# Editing a nanobody against a MarR family regulator

The target, a DNA-binding MarR family transcriptional regulator from Pseudonocardiaceae: MTLIEQHEDDYSDRSLIRQLRRLTVETDRFSDVLRETLGMHRTDFSALAVIMDSAGAGKPLSPGELSELLHLSPSATTALLDRLEAGGYVRRDRSPTDRRRVELHLRAQVQRSGRDFFAPLGEQYAAAWAHFDDAERAVIARFLYASIEATVRGRKALPTASDDLPGAET

The starting binder, a nanobody of 117 residues: EVQLVESGGGLVQPGGSLRLSCAASGGTFSIKAIGWFRQAPGKEREFVAAILTDGSYTAYADSVKGRFTISADNSKNTAYLQMNSLKPEDTAVYYCAKMDAFLGSDWGQGTLVTVSS

Backbone model:
Amino acid sequence: MTLIEQHEDDYSDRSLIRQLRRLTVETDRFSDVLRETLGMHRTDFSALAVIMDSAGAGKPLSPGELSELLHLSPSATTALLDRLEAGGYVRRDRSPTDRRRVELHLRAQVQRSGRDFFAPLGEQYAAAWAHFDDAERAVIARFLYASIEATVRGRKALPTASDDLPGAET
Amino acid sequence: EVQLVESGGGLVQPGGSLRLSCAASGGTFSIKAIGWFRQAPGKEREFVAAILTDGSYTAYADSVKGRFTISADNSKNTAYLQMNSLKPEDTAVYYCAKMDAFLGSDWGQGTLVTVSS
């Protein structure tokens, strides 16, 4: 039982925002533990995690899409991908349905090892979620999707961190 | 810098147990994560288990989950793989390694485990 406040608008916007922030803190801590375990820099770990997630969803990312998701310049993205490819973690292949599109894939051994390495977290989630039925899960999925979209929209409304100069400069 | 040496392999009957050791020696003890991998004849080396040396996280290949237990003793700079309920398909050369992303690095010579009646 981790809820600190009881019965006071458990489903109010304020309460939901607070819980999302706490979840973010806990998932960041977990990611730091895994990144340190794997001996990886933060950006490289983020890239592998995102590429792994996209492969699981059946929608391989392009380098440009990776650049957008990680908020990296094209040159930083290319350097990162060169490093990951040289290390044997990823490969870049042309799309079978659009030869102008490059798709990012994990090497097979990395995908298998990564699945097993992340399994303990997945097991904790599965246990925690076991009592939600399909109708409840549908609502939760809509909530998460709406929350992700709102967060992305809010972030895009802010000045970018790469703007090192006042608004009079690029 | 840090050398990892595997030991504890041998011949064991199906259903038996073995405990493998992975001792770190020489150099700096800055290894934060140790993994066990195995390679059967004619197959690719595969992940078996990993541990953060502070004990806060462990992970296992699905094929060994519930039968194998990885642990670490920081006072001895040694990681262990307790293998129970061994099966013929567990026959392989077992390697311990420093984790490098999801792959190992700085491989030792390995220790042979044979599970056979």

The site was mostly helical. Target Phe30, Leu34, Leu38, Phe117, Phe118 and Pro120 offered a hydrophobic surface, with Tyr89 in a nearby loop. The binder's CDR2 lay against target Phe117 and Pro120, while CDR3 set Phe102 among target Leu38, Phe117 and Phe118. Framework Glu44 and Lys65 formed salt bridges with target Arg112 and Glu123, respectively.

Numbering is sequential along each chain and follows no antibody scheme. All structures and binding effects here came from computation, not measurement.

1. The Asp100Lys/Ala101Gly variant had a higher predicted affinity for the target than the starting design. In CDR3, Asp100 had hydrogen-bonded to target Tyr89, and Lys100 did so through its backbone. Gly101 kept the main-chain hydrogen bond to target Leu38 but gave up alanine's packing against Met40 and Tyr89. Contacts with target Glu36 and Leu34 also went, so the gain had no obvious source, although glycine's flexibility may have eased the loop's fit. This candidate became the incumbent.

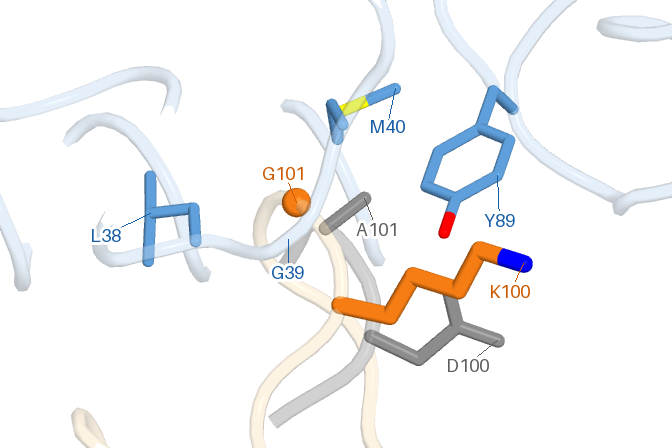
Ala101Gly and Asp100Lys beside target Leu38, Met40 and Tyr89, with old side chains gray, new ones orange and target residues blue. Dashes in these pictures mark polar contacts in a single prediction; the text counts only contacts that most of the models share.

2. For Thr28Leu/Tyr57His, the prediction was strongly unfavorable. CDR1 position 28 made no lasting contact before or after. In CDR2, Tyr57 had rested against target Phe117 and Pro120 and hydrogen-bonded to the Phe117 backbone, whereas His57 held none of these contacts. The smaller, more polar ring probably suited this hydrophobic patch poorly. Neither edit was kept.

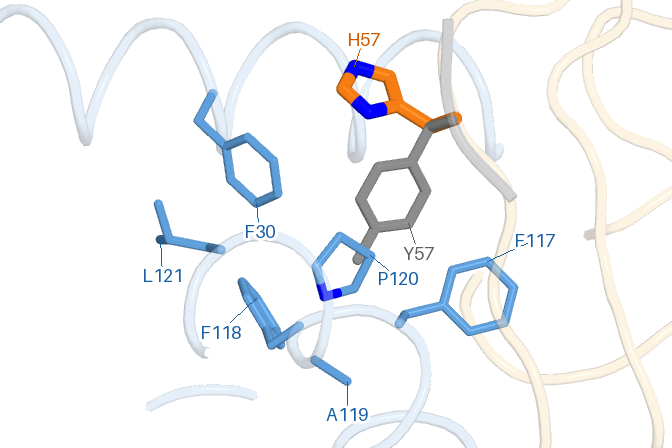
Tyr57His near target Phe30, Phe117 and Pro120.

3. Ala33Tyr/Ala59Ile was modeled next, and it appeared to impair binding severely. Tyr33 in CDR1 reached target Leu38, and Ile59 in CDR2 traded target Pro120 for Asp116 while staying on Phe117. The framework gained contacts, but binder Ala50 and Tyr57 both lost their hold on target Phe117. The added bulk may have pushed CDR2 out of place, and the incumbent stayed.

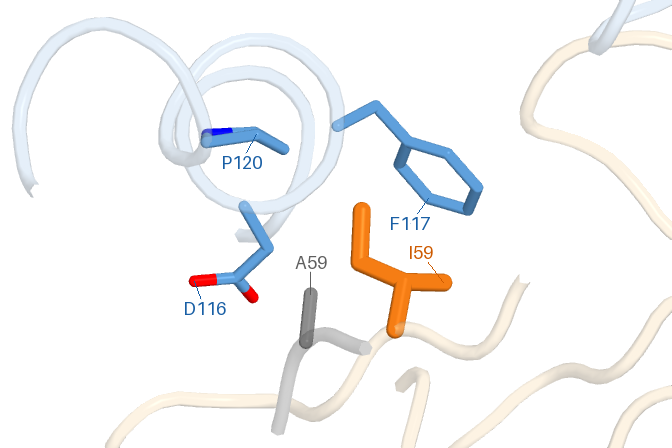
Ala59Ile with target Asp116, Phe117 and Pro120.

4. The Tyr57Ile/Leu103Pro mutant was expected to bind far less avidly than the incumbent and was dropped. It had no reliable pose, leaving only the old contacts as clues. Isoleucine removed the ring that had covered target Phe117 and Pro120. Proline, which restricts the backbone, replaced a CDR3 leucine that had lain against target Tyr89, Gln109 and Val110. Either change could have been responsible.

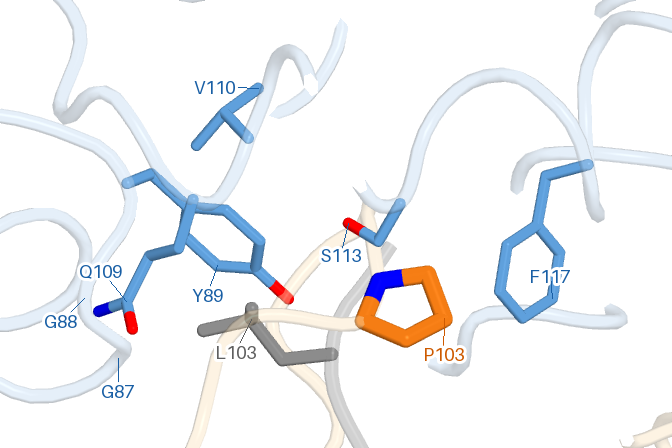
Leu103Pro near target Tyr89, Gln109 and Val110.

5. Introducing Leu52Trp/Gly101Asp sharply decreased predicted affinity, and the binder could not be placed with confidence. Leu52 in CDR2 had touched target Thr37, where tryptophan may have been too large. Aspartate added a charge where Gly101 had drawn close to the backbone of hydrophobic target Leu38. Both edits were discarded.

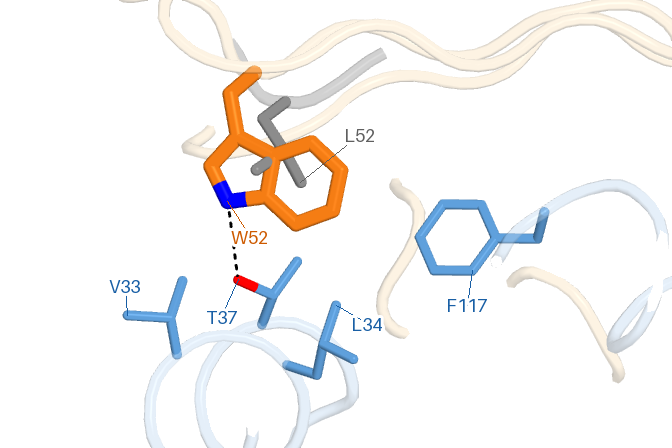
Leu52Trp with target Val33, Leu34, Thr37 and Phe117.

6. The Gly101Ala/Phe102Gly variant engaged the target far less strongly than the incumbent in the model, with no trustworthy pose. Binder Phe102 had nestled among target Leu38, Met52, Ser113, Gly114, Phe117 and Phe118. Deleting its ring would presumably leave that pocket empty, although restoring Ala101 may also have contributed. The incumbent stood.

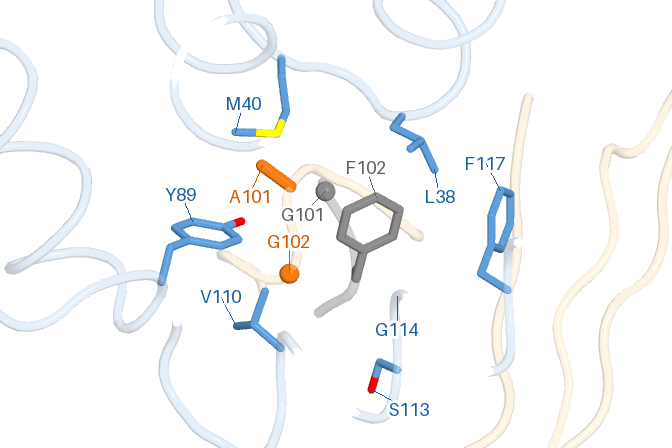
Phe102Gly and Gly101Ala laid onto the earlier design's pose, near target Leu38, Tyr89, Ser113 and Phe117.

7. The predicted affinity of the Lys100Asn/Gly101Ala variant was far lower than the incumbent's. Asn100 hydrogen-bonded to target Tyr89, and Ala101 regained its packing against target Met40 and Tyr89, much as in the starting design. Elsewhere, the binder gained contacts with target Val33, Leu34 and Glu36 but lost some with Asp116, Phe117 and Pro120. That shift suggested a less favorable seating despite the extra local packing, and neither edit was retained.

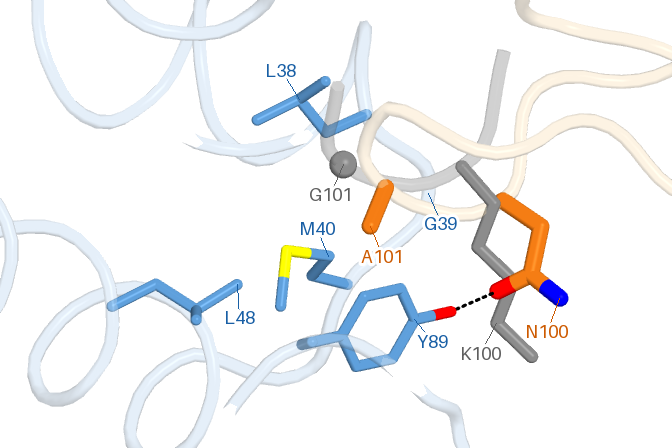
Gly101Ala and Lys100Asn beside target Leu38, Met40 and Tyr89.

8. The computed effect of Thr58Val/Phe102His was highly unfavorable, and no dependable pose emerged. Thr58 in CDR2 had only grazed target Pro120, which made position 102 the likelier cause. Histidine kept a ring there, but its polar nitrogens would be costly to bury among target Leu38, Phe117 and Phe118. The candidate was set aside.

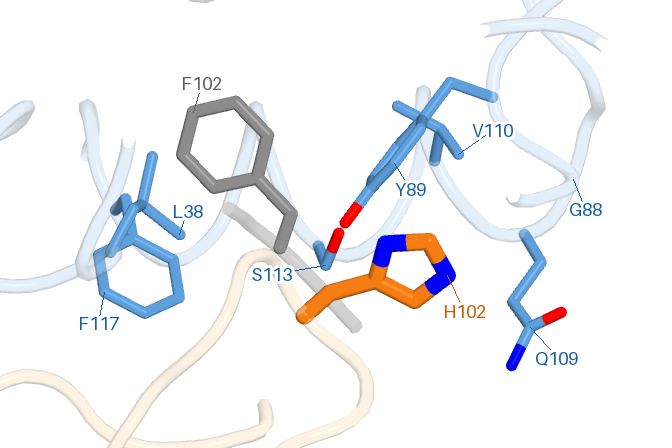
Phe102His near target Leu38, Val110, Ser113 and Phe117.

9. When Phe29Ser/Asp54Arg was modeled, it appeared to enhance binding. Neither position, in CDR1 and CDR2 respectively, touched the target consistently before or after. Binder Phe47 and Met99 gained packing against target Phe117, while Ala59 lost target Pro120 and Phe102 lost target Met52. The benefit may have been indirect, since the contacts gave no clear explanation. Both edits were carried forward in the new incumbent.

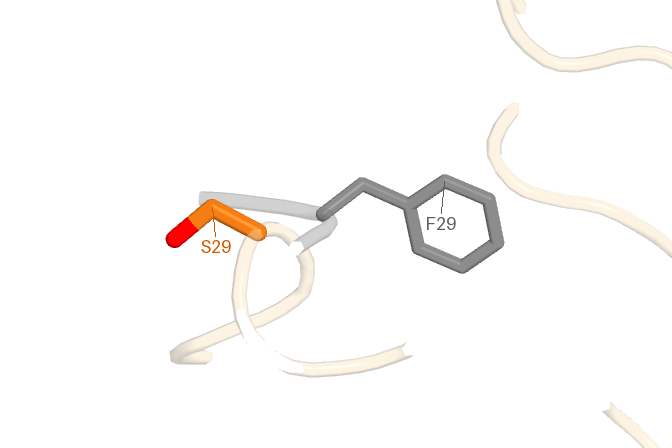
Phe29Ser, with no target residue close enough to be drawn.

10. The Ala50Gly/Tyr57Phe mutant was predicted to bind more avidly than the incumbent and replaced it. Without the hydroxyl, binder residue 57 lost its hydrogen bond to the backbone of target Phe117, but its ring now packed against that residue as well as Phe30 and Pro120. Gly50 only brushed target Phe117, where alanine had packed, and binder Met99 gained target Leu38. Together, the two CDR2 edits may have let the hydrophobic surfaces fit more closely.

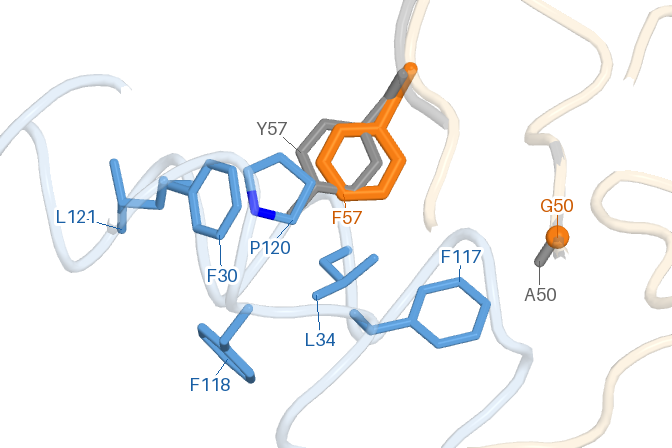
Tyr57Phe and Ala50Gly with target Phe30, Leu34, Phe117 and Pro120.

11. Introducing Leu52Met/Phe57Leu decreased the computed affinity. Met52 kept target Thr37 and added Leu34, while Leu57 held target Phe30 and Phe117 but lost Pro120. The salt bridge from binder Glu44 to target Arg112 also disappeared. A flat ring probably spanned this patch better than a branched chain, and the incumbent remained.

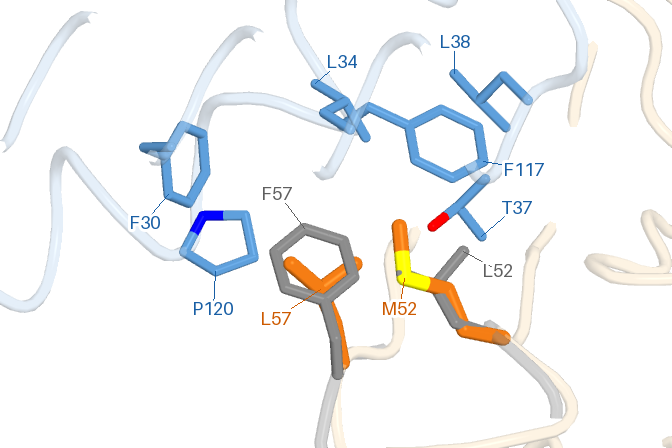
Phe57Leu and Leu52Met near target Phe30, Leu34, Thr37, Phe117 and Pro120.

12. The Met99Phe/Gly101Phe variant was predicted to engage the target much less strongly than the incumbent, and its placement was uncertain. Flexible Met99 had fitted against target Leu38 and Phe117, and Gly101 had bonded to the Leu38 backbone. Two rigid rings plausibly overcrowded this part of CDR3. Neither went forward.

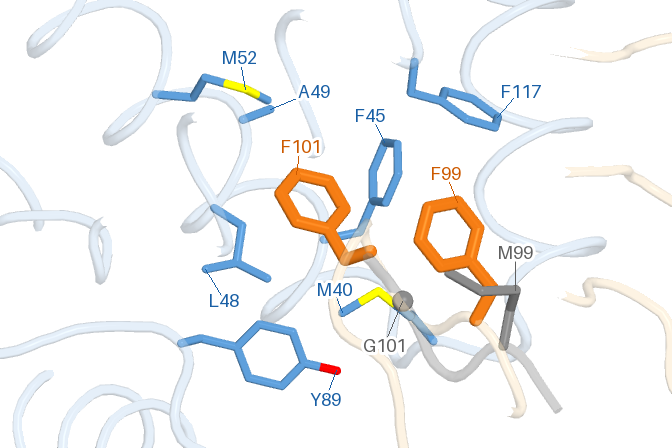
Gly101Phe and Met99Phe with target Met40, Phe45, Tyr89 and Phe117.

13. The Leu52Phe/Phe102Gln variant's modeled affinity was far below the incumbent's, with no convincing pose. Binder Phe102 had been filling a pocket lined by target Leu38, Phe45, Phe117 and Phe118, for which polar glutamine was probably a poor match. A larger side chain beside target Thr37 may have added to the cost. The pair was rejected.

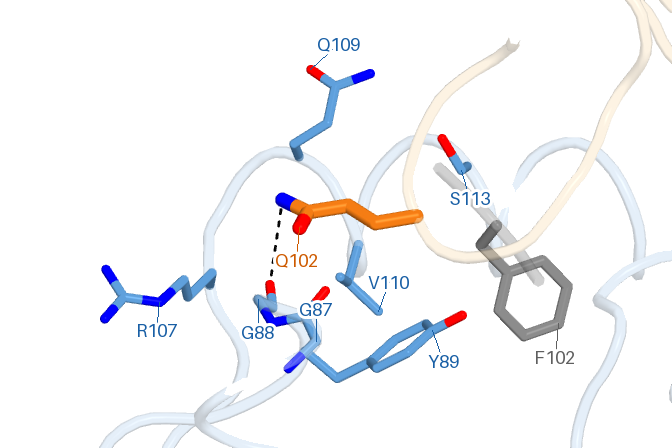
Phe102Gln near target Tyr89, Gln109, Val110 and Ser113.

14. For Ala59Gly/Phe102Leu, the prediction was very unfavorable. Leu102 touched target Val110, Gly114 and Phe118 but lost Leu38, Phe45, Phe117 and Ser113, including the backbone hydrogen bond to that serine. Gly59 merely skimmed target Phe117, and binder Met99 lost target Leu38. Hydrophobicity alone seemed insufficient at position 102, though the edits were not tested separately. The incumbent was unchanged.

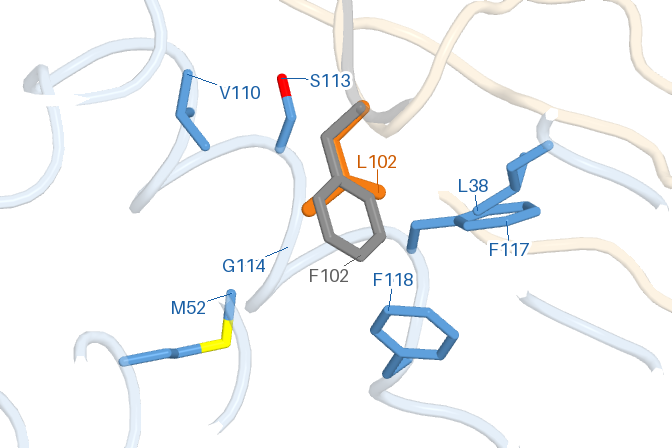
Phe102Leu among target Leu38, Val110, Gly114, Phe117 and Phe118.

15. In the model, Ala59Tyr/Lys100Met appeared to impair binding greatly and gave no reliable complex. Binder Ala59 had sat directly against target Phe117, perhaps leaving no room for tyrosine. Lys100 had bonded to target Tyr89 through its backbone, as methionine could also do, so that edit's role was unclear. Both were dropped.

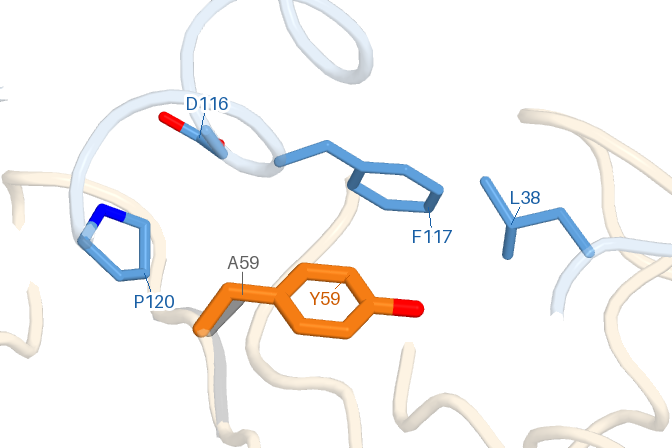
Ala59Tyr with target Leu38, Asp116, Phe117 and Pro120.

16. The Lys32Glu/Met99Val mutant was expected to bind far less avidly than the incumbent, and its pose was unresolved. Lys32 in CDR1 had lain against target Thr37, so glutamate may have been repelled by the neighboring target Glu36. Valine was perhaps too short to reach target Leu38 and Phe117 as Met99 had. Neither edit was adopted.

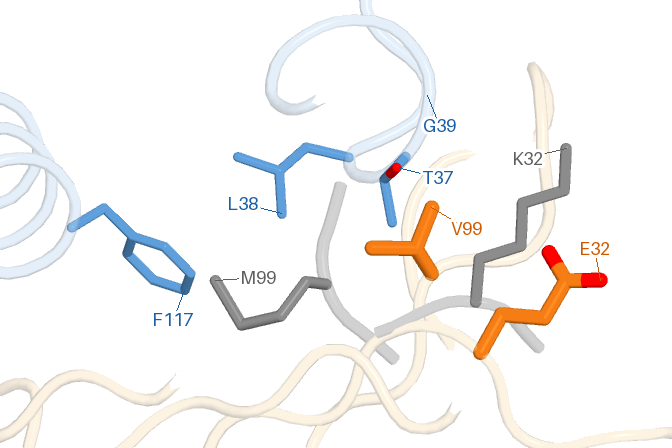
Met99Val and Lys32Glu laid onto the earlier design's pose, beside target Thr37, Leu38 and Phe117.

The best design overall was candidate 10, which carried Phe29Ser/Ala50Gly/Asp54Arg/Tyr57Phe/Asp100Lys/Ala101Gly. It was predicted to bind far better than the starting design, and its interface was modeled with confidence.

Its sequence: EVQLVESGGGLVQPGGSLRLSCAASGGTSSIKAIGWFRQAPGKEREFVAGILTRGSFTAYADSVKGRFTISADNSKNTAYLQMNSLKPEDTAVYYCAKMKGFLGSDWGQGTLVTVSS

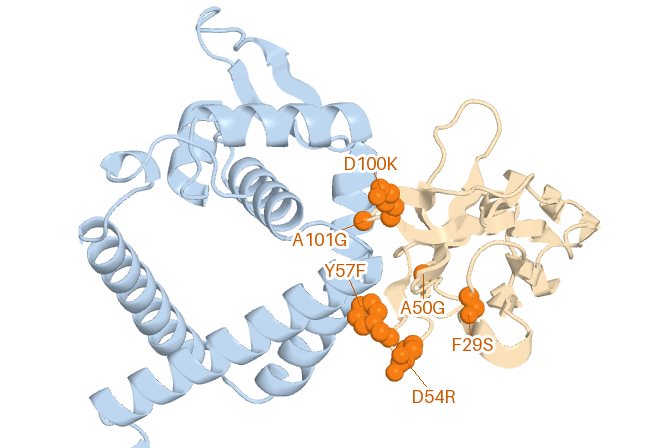
The whole final complex, with the target pale blue, the binder pale orange and side chains that differ from the start as orange spheres.

Against this target, the predictions favored a binder that surrounded target Phe117 and Leu38 with closely fitted hydrophobic groups. Binder Phe102 filled the pocket, Phe57 covered target Phe30, Phe117 and Pro120 without needing a hydroxyl, and Leu52, Met99 and Leu103 supplied aliphatic packing. Small residues accompanied them: Gly50, Ala59 and Gly101. The binder's polar contacts came from the backbones of Lys100, Gly101 and Phe102 and from the salt bridges of Glu44 and Lys65. Ser29 and Arg54 were favored as a pair despite making no steady contact.

Because every candidate changed two residues, preferences at single positions remained inferences. With that limit, the predictions argued against polar or nonaromatic replacements at binder positions 57 and 102, and against added bulk at 33, 52, 59 and 101. They also disfavored candidates with a ring or a short branched side chain at 99, proline at 103 or a negative charge at 32.